Nanobody recognition of the bacterial ATP synthase epsilon chain

The target is the bacterial ATP synthase epsilon chain: MANTLKLEIVTPSAVVYSEDVSLVALPGRQGDMGIYPNHVPLMTKVAAGEVEVTRDGQKEMLAVGEGFAEVTGDRVSILTDMAALEADIDEAKAEEALKAAEDRLKGESLSDEQVIAAEAAAAAALAQLKVKRRNR

The starting nanobody, numbered sequentially along its chain, is: QVQLQESGGGLVQPGGSLRLSCIASGRTFGLSLMGWFRQVPGKERTFVSGIFLDKGSTYYVNSVKGRFTISRDRAKNTVYLQMNSLKPEDTAVYYCAAADDEEEKTYWGQGTQVTVSS

The two are predicted to dock like this:
Amino acid sequence: MANTLKLEIVTPSAVVYSEDVSLVALPGRQGDMGIYPNHVPLMTKVAAGEVEVTRDGQKEMLAVGEGFAEVTGDRVSILTDMAALEADIDEAKAEEALKAAEDRLKGESLSDEQVIAAEAAAAAALAQLKVKRRNR
Amino acid sequence: QVQLQESGGGLVQPGGSLRLSCIASGRTFGLSLMGWFRQVPGKERTFVSGIFLDKGSTYYVNSVKGRFTISRDRAKNTVYLQMNSLKPEDTAVYYCAAADDEEEKTYWGQGTQVTVSS
Repeated sequence: MANTLKLEIVTPSAVVYSEDVSLVALPGRQGDMGIYPNHVPLMTKVAAGEVEVTRDGQKEMLAVGEGFAEVTGDRVSILTDMAALEADIDEAKAEEALKAAEDRLKGESLSDEQVIAAEAAAAAALAQLKVKRRNR
Repeated sequence: QVQLQESGGGLVQPGGSLRLSCIASGRTFGLSLMGWFRQVPGKERTFVSGIFLDKGSTYYVNSVKGRFTISRDRAKNTVYLQMNSLKPEDTAVYYCAAADDEEEKTYWGQGTQVTVSS
């Protein structure tokens, strides 16, 4: 009982994950960060990448975009632009999204905002592909 | 160092509204995220709402979606939480929080009490 924390992963449109878990590994700016129950309070930036969740001794994987994590007592909230469970990732669509983002970056006359958006889309798509392909 | 000062709490009847404010002062340039948390005595502090300062993206816990609105006044270094249709279960101490991107440090305000009671 005391060895769980409540994990919520939230996008602007939805709460994508909400479960009691025993461990969360999230992609930090300076490397992967493991969050156990009773972790010290922290709010930190989350890089686009893979989130690994341990629940009931089983591992679950999600892809996330860039965002922030809040860690307080027995709770972790990840606030991100994109989140998807491994089972919900369509590899072909993620490949298409990655190629589309890369093609946009080859365009001429991009504003700084357009470059930032295209880079974020590419990072999110790559995160999804990494999750889906991790056992290959 | 960053200091956060909340205001706007109080006593309100169910169905009522309150607007919380949080003013950030000090070295605020590096802040990337601000938000609101709340705490009921004897329980852990929980997330309510957040706003990315660069993108303007807003996030809400499901229990407050459609009722609470987070916003920012960039000129005043102030974040607001408009709380409408308040319910007794919204009763808590509300804390402002801010995250610094480079130092991976979280700043907290002192809290402001919100009480929803008949």

Every structure described here, and every gain, loss or lack of change in binding, is a computed estimate rather than a measurement.

The first candidate combines L33→E, Y59→H, D101→E and E104→W, and is predicted to weaken binding. Neither it nor the starting nanobody settles into a reliable pose, so there are no contacts to explain the difference. The starting sequence remains the template, the best design so far and the one to be mutated next.

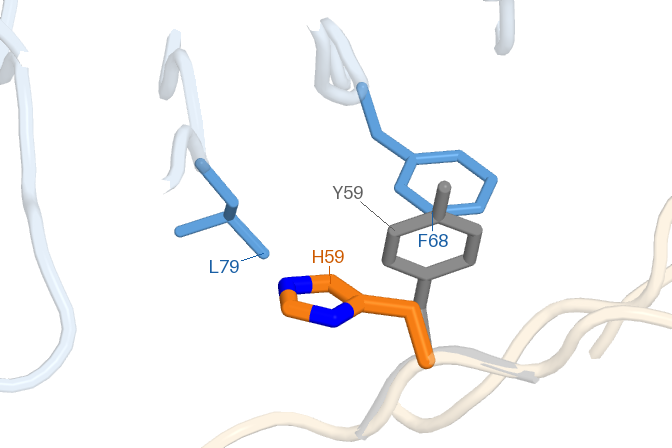
Y59→H near target F68 and L79, with the old binder laid onto the new pose; the old side chain is gray, the new one orange and target residues blue. Throughout, dashed lines are the polar contacts of just the one model drawn; only those that persist from model to model count as bonds in the text.

With F52→M and E104→Y, the modelled interface improves, and a defined pose appears. In CDR2, M52 rests against target K45 and G67. In CDR3, Y104 lies on target M33 and hydrogen-bonds to the backbone of target Q30 and G31. A flexible nonpolar chain and a ring with a polar tip plausibly suit these surfaces, though their contributions cannot be separated. This candidate becomes the template.

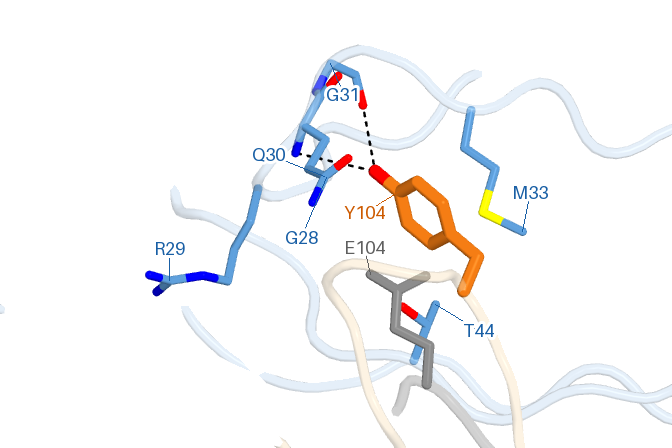
E104→Y beside target Q30, G31 and M33.

Pairing G30→S with Y59→L is expected to reduce affinity. In the template, binder G30 in CDR1 has no lasting contact, while Y59 in CDR2 covers target F68 and L79. The candidate has no dependable pose, and either mutation could be responsible. Neither is kept.

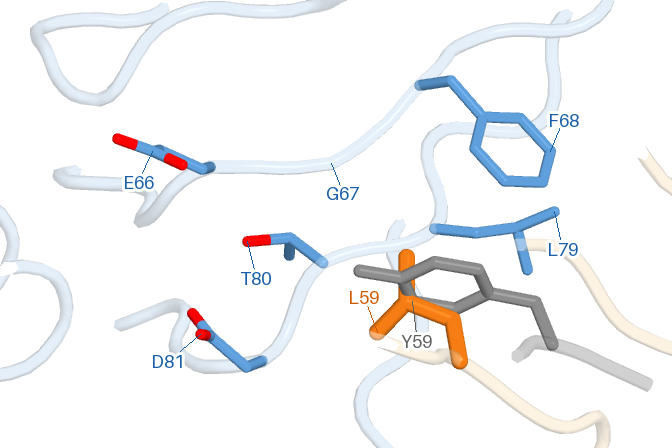
Y59→L near target F68 and L79.

The combination L33→A, I51→R, M52→L and E102→D is favored by the calculation. Binder L33 touches target M43, T44, K45 and F68, whereas the smaller alanine touches only F68. L52 keeps the contact with target K45 and exchanges G67 for F68, and R51 makes no steady contact. D102 retains the backbone hydrogen bond to target Q30, adds another bond to that residue and forms a salt bridge with target R29. Binder S32 also comes to rest on target K45 as D101 leaves it. The added polar contacts may help, but the gain belongs to all four mutations together, and all enter the template.

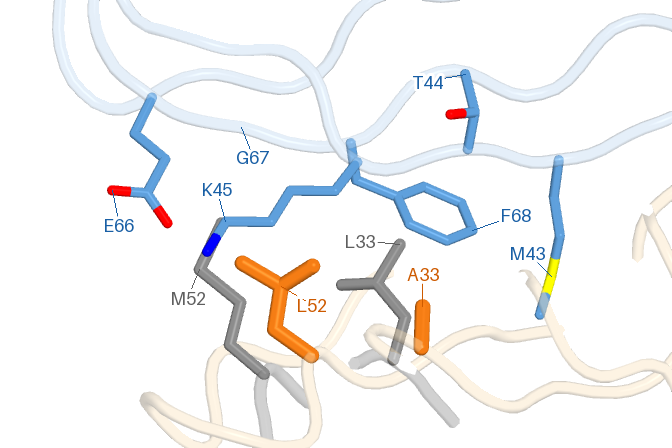
L33→A and M52→L among target M43, T44, K45, G67 and F68.

L52→M with D102→P is predicted to bind much worse, and no reliable pose remains. Methionine at 52 has already supported a pose, which casts suspicion on the proline. It has neither the carboxylate that pairs with target R29 nor a backbone NH, and it may distort CDR3. The template stands.

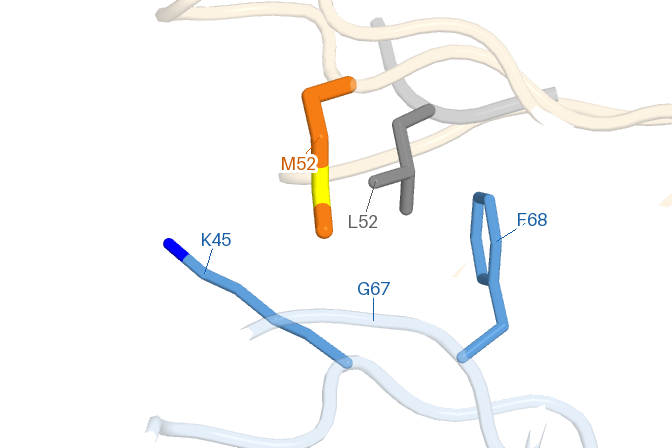
L52→M beside target K45, G67 and F68.

K105→R leaves predicted binding about the same. Neither side chain makes steady contact from this CDR3 position, and the positive charge is conserved. The template keeps lysine.

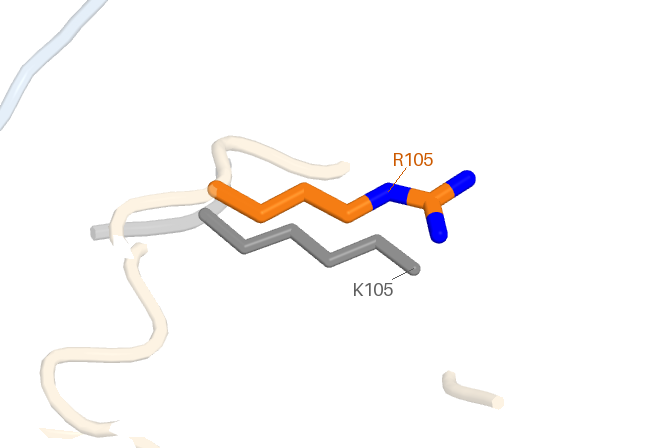
K105→R, with no target residue close enough to draw.

F29→S in CDR1 and G56→D in CDR2 are together predicted to strengthen binding. Neither position holds a contact before or after, so the contacts do not explain the gain. An indirect effect on loop shape is possible. Both mutations are carried forward.

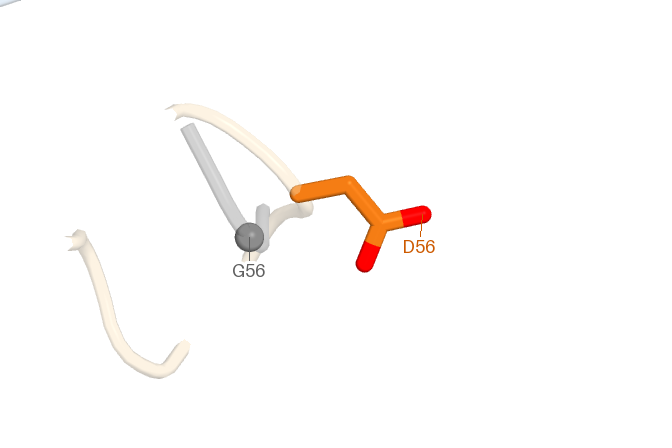
G56→D, with no target residue near enough to be shown.

Under D101→L and Y104→H, the modelled interface deteriorates sharply and the pose becomes uncertain. The template's Y104 lies against target G28, Q30 and M33 and hydrogen-bonds to the backbone from R29 to G31. Histidine may not reproduce that fit. D101 only grazes the target, but its neighbors there include R29 and K45, which should suit an acid better than leucine. The pair is discarded.

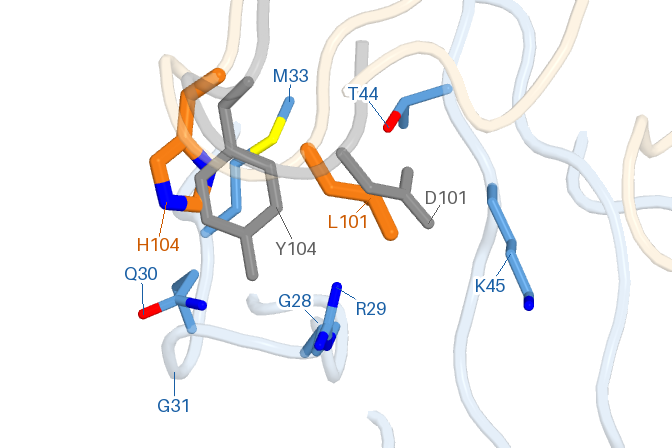
Y104→H and D101→L near target R29, Q30, G31, M33 and K45.

Y59→L, now on its own, is expected to enhance affinity. Leucine keeps the tyrosine's contacts with target F68 and L79 and adds V10, suggesting that a compact aliphatic group fits this hydrophobic strand surface better. Elsewhere, binder R45 meets target P41, and L52 shifts from target K45 to G67. Binder S57 replaces F47 against target L79, and binder S32 loses its hold on target K45. The earlier setback with this mutation may therefore reflect G30→S or the different background. L59 joins the template.

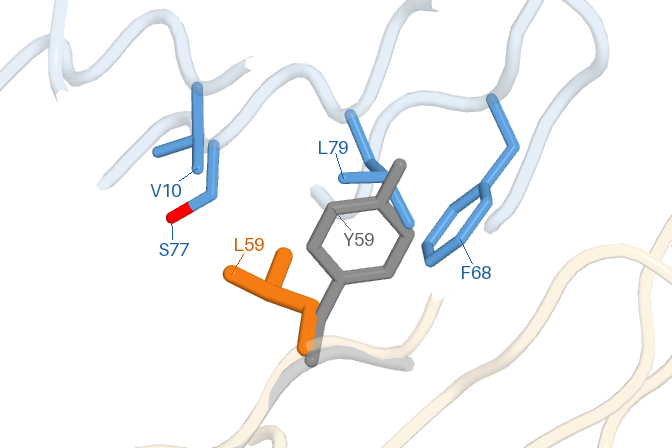
Y59→L with target V10, F68, S77 and L79, the old binder laid onto the new pose.

S57→T with E103→Y is strongly disfavored by the calculation. Threonine touches target L79 just as serine does, and position 103 stays at the margin, brushing target Q30. Binder Y104 gains contact with that glutamine, while framework R45 loses target P41. These small shifts do not account well for so large a decline, and the template is unchanged.

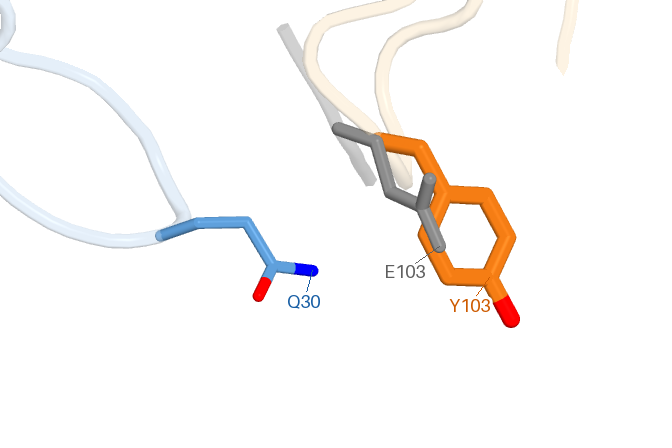
E103→Y beside target Q30.

The candidate bearing M34→Y, L52→I, L59→M and A99→Q is predicted to bind far worse, with no trustworthy pose. Binder M34 barely reaches target M43, but the other three positions are engaged: L52 with target G67 and F68, L59 with the V10 patch, and A99 with target M43 and T44. Glutamine may be too large for the alanine's place, although no single mutation can be blamed. None is retained.

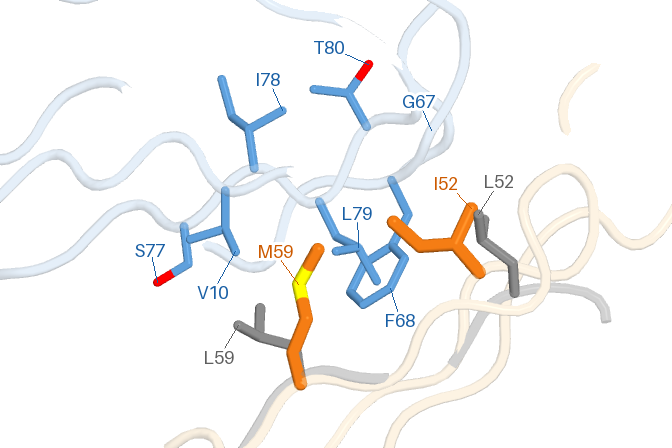
L59→M and L52→I near target V10, G67, F68 and L79, the variant laid onto the earlier design's pose.

T58→D and D102→K are expected to reduce affinity greatly, and again the pose is undefined. In the template, T58 just brushes target L79 and D102 just brushes target R29. The mutations would put an acid near a hydrophobic side chain and a positive charge near an arginine, and either could be costly. Both are dropped.

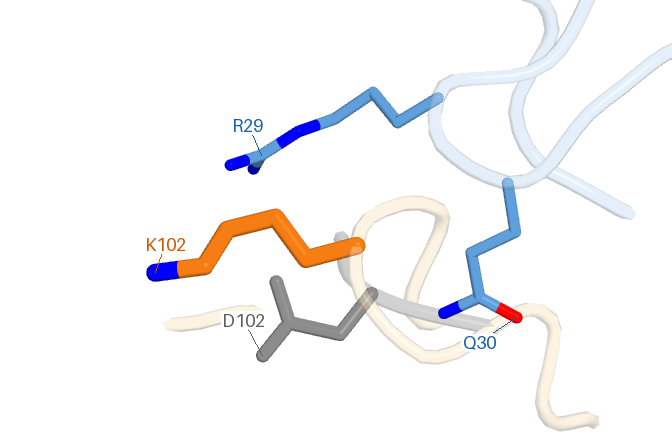
D102→K near target R29 and Q30, the variant laid onto the earlier design's pose.

Introducing S32→D, T58→D, D100→H and T106→D is predicted to weaken binding severely, leaving no settled pose. Binder S32 and D100 graze target K45, and T58 grazes target L79. T106 in CDR3 has a firmer role, lying against target M43 and hydrogen-bonding to its backbone. Aspartate may fit poorly there, but T58→D is also shared with the previous candidate, so the cause is unresolved. The template is kept.

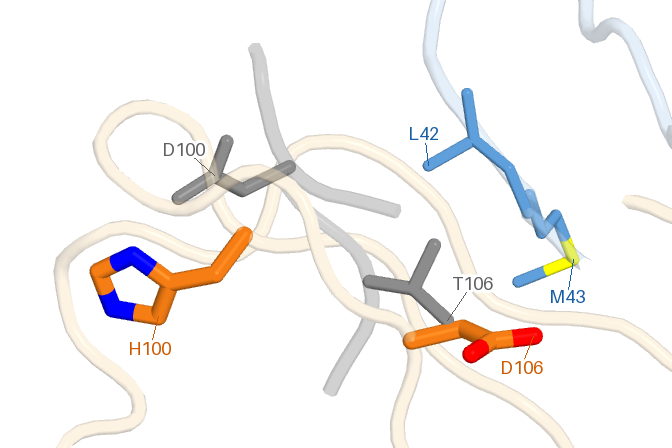
T106→D and D100→H, with target L42 and M43.

With L52→K and Y104→P, the modelled interface improves. Lysine preserves the leucine's contacts with target G67 and F68, and adds a hydrogen bond to the backbone of target E66 and a salt bridge with target D81. Its nonpolar stem and charged tip seem well matched to the acidic edge of a hydrophobic patch. Proline still rests on target M33, but gives up the tyrosine's contact with target T44 and its hydrogen bond to target G31, so that bond appears dispensable here.

Nearby, binder K55 reaches target D81 and binder S32 returns to target K45. On the other side of the balance, T106 no longer lies against the M43 side of the target, though it keeps its backbone hydrogen bond, and binder D54 approaches the like charge of target E66. Both mutations enter the template, with their separate effects unknown.

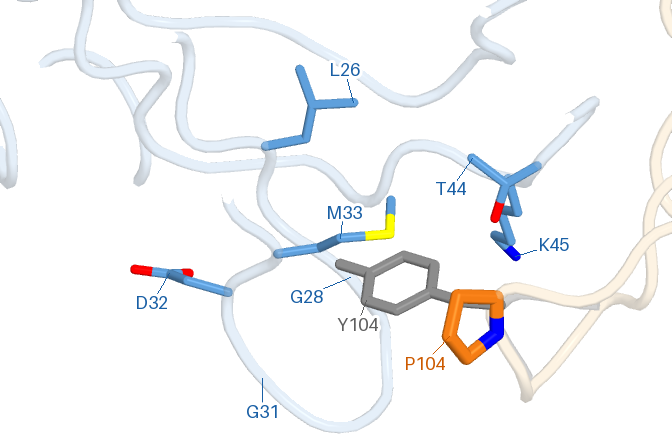
Y104→P among target G28, G31, M33 and T44.

L59→F with D101→G is heavily disfavored by the calculation. Phenylalanine keeps target F68 and L79 but trades V10 for T11, P12 and T80. Glycine abolishes the salt bridges that D101 now makes with target R29 and K45. Binder F37 and F47 gain contacts with target T72 and L79, and S57 moves from target L79 to a hydrogen bond with D81, while binder R45 loses target P41. The new contacts evidently do not make up for the missing charge pairs, the altered fit, or both. The template stays.

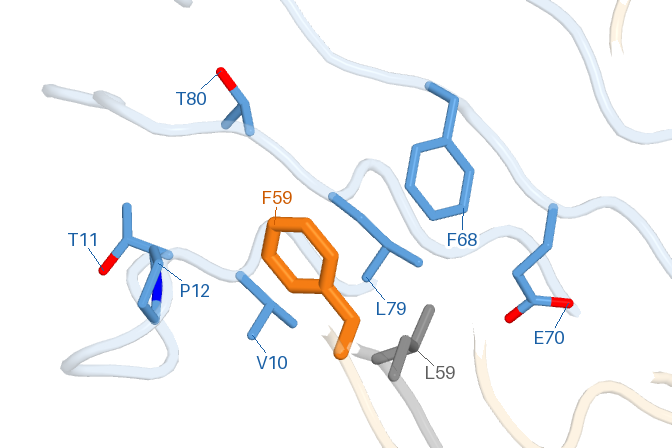
L59→F among target V10, T11, P12, F68, L79 and T80.

M34→L with L59→I is predicted to bind worse. Position 34 still scarcely touches target M43, and isoleucine meets the same target V10, F68 and L79 as leucine. The contacts offer no explanation, though branching closer to the backbone at 59, or altered packing within the nanobody at 34, might matter. Neither mutation is adopted.

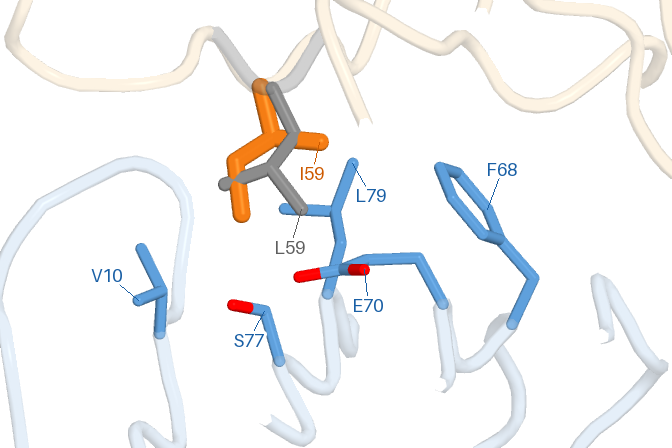
L59→I beside target V10, F68 and L79.

D102→W and K105→L make little difference to expected affinity. Tryptophan replaces the salt bridge to target R29 with packing against R29 and Q30, while position 105 remains only lightly in touch with target M43 and T44. A broad ring lying along these side chains may compensate for the lost charge pair. The template is retained.

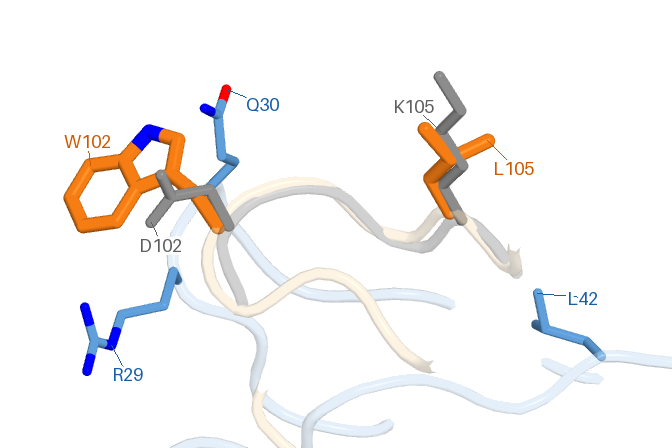
D102→W and K105→L near target R29, Q30 and L42.

L59→Y with T106→V is predicted to weaken binding markedly, and no reliable pose is found. Tyrosine reverses the earlier favorable change against target V10, F68 and L79. Valine resembles threonine in shape but lacks its hydroxyl, which may supply the hydrogen bond to the backbone of target M43. Both changes could contribute, and neither is kept.

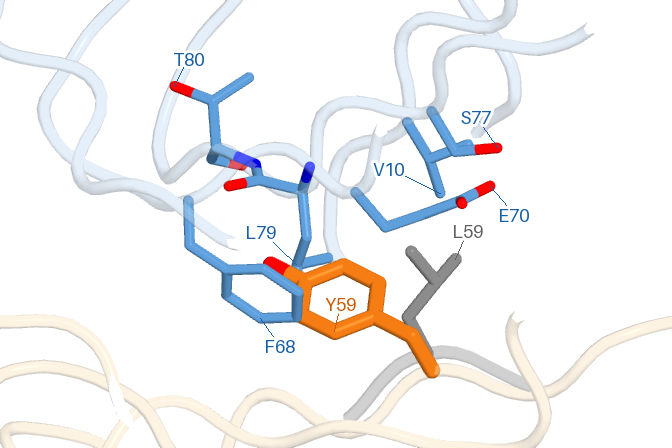
L59→Y near target V10, F68 and L79, the variant laid onto the earlier design's pose.

The best design is the template established by L52→K and Y104→P, which also carries F29→S, L33→A, I51→R, G56→D, Y59→L and E102→D. It has a confidently modelled interface and is predicted to bind far better than the starting nanobody.

Its sequence is: QVQLQESGGGLVQPGGSLRLSCIASGRTSGLSAMGWFRQVPGKERTFVSGRKLDKDSTLYVNSVKGRFTISRDRAKNTVYLQMNSLKPEDTAVYYCAAADDDEPKTYWGQGTQVTVSS

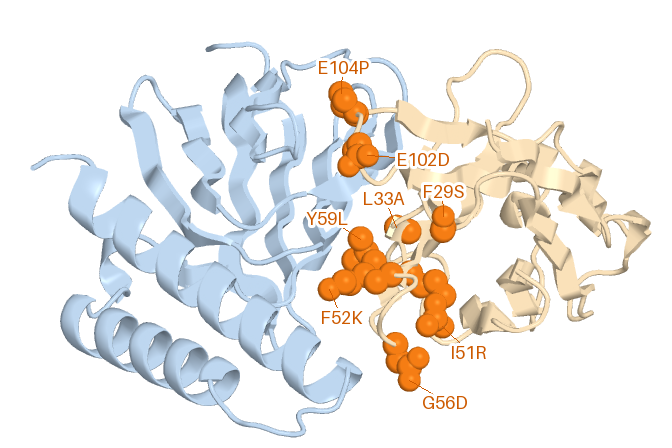
The whole final complex, with the target pale blue, the binder pale orange and side chains that differ from the start as orange spheres.

For this target, the predictions favor a hydrophobic center with complementary charges at its edges. Target V10, F68 and L79 are best served by leucine at binder position 59, the only improvement traced to a single mutation. Binder A33 and F47 add to the cover of target F68, and S57 to that of L79. Along the target's P41 to T44 stretch, the favored design places a small residue at 99, a hydrogen-bonding threonine at 106, and framework F37, E44, R45 and W108. Target M33 takes a ring from position 104, either tyrosine or proline.

At the edges, the calculations favor lysines at binder positions 52 and 55 facing target D81, and an acid at 101 between target R29 and K45. Position 102 accepts aspartate, and apparently tryptophan, against target R29, while 105 tolerates the substitutions tried. The predictions argue against aromatic residues or isoleucine in place of L59, loss of the acid at 101, lysine or proline at 102, aspartate at 58, and replacement of T106. Most of these cautions come from combined mutations, so they are less certain for any one position.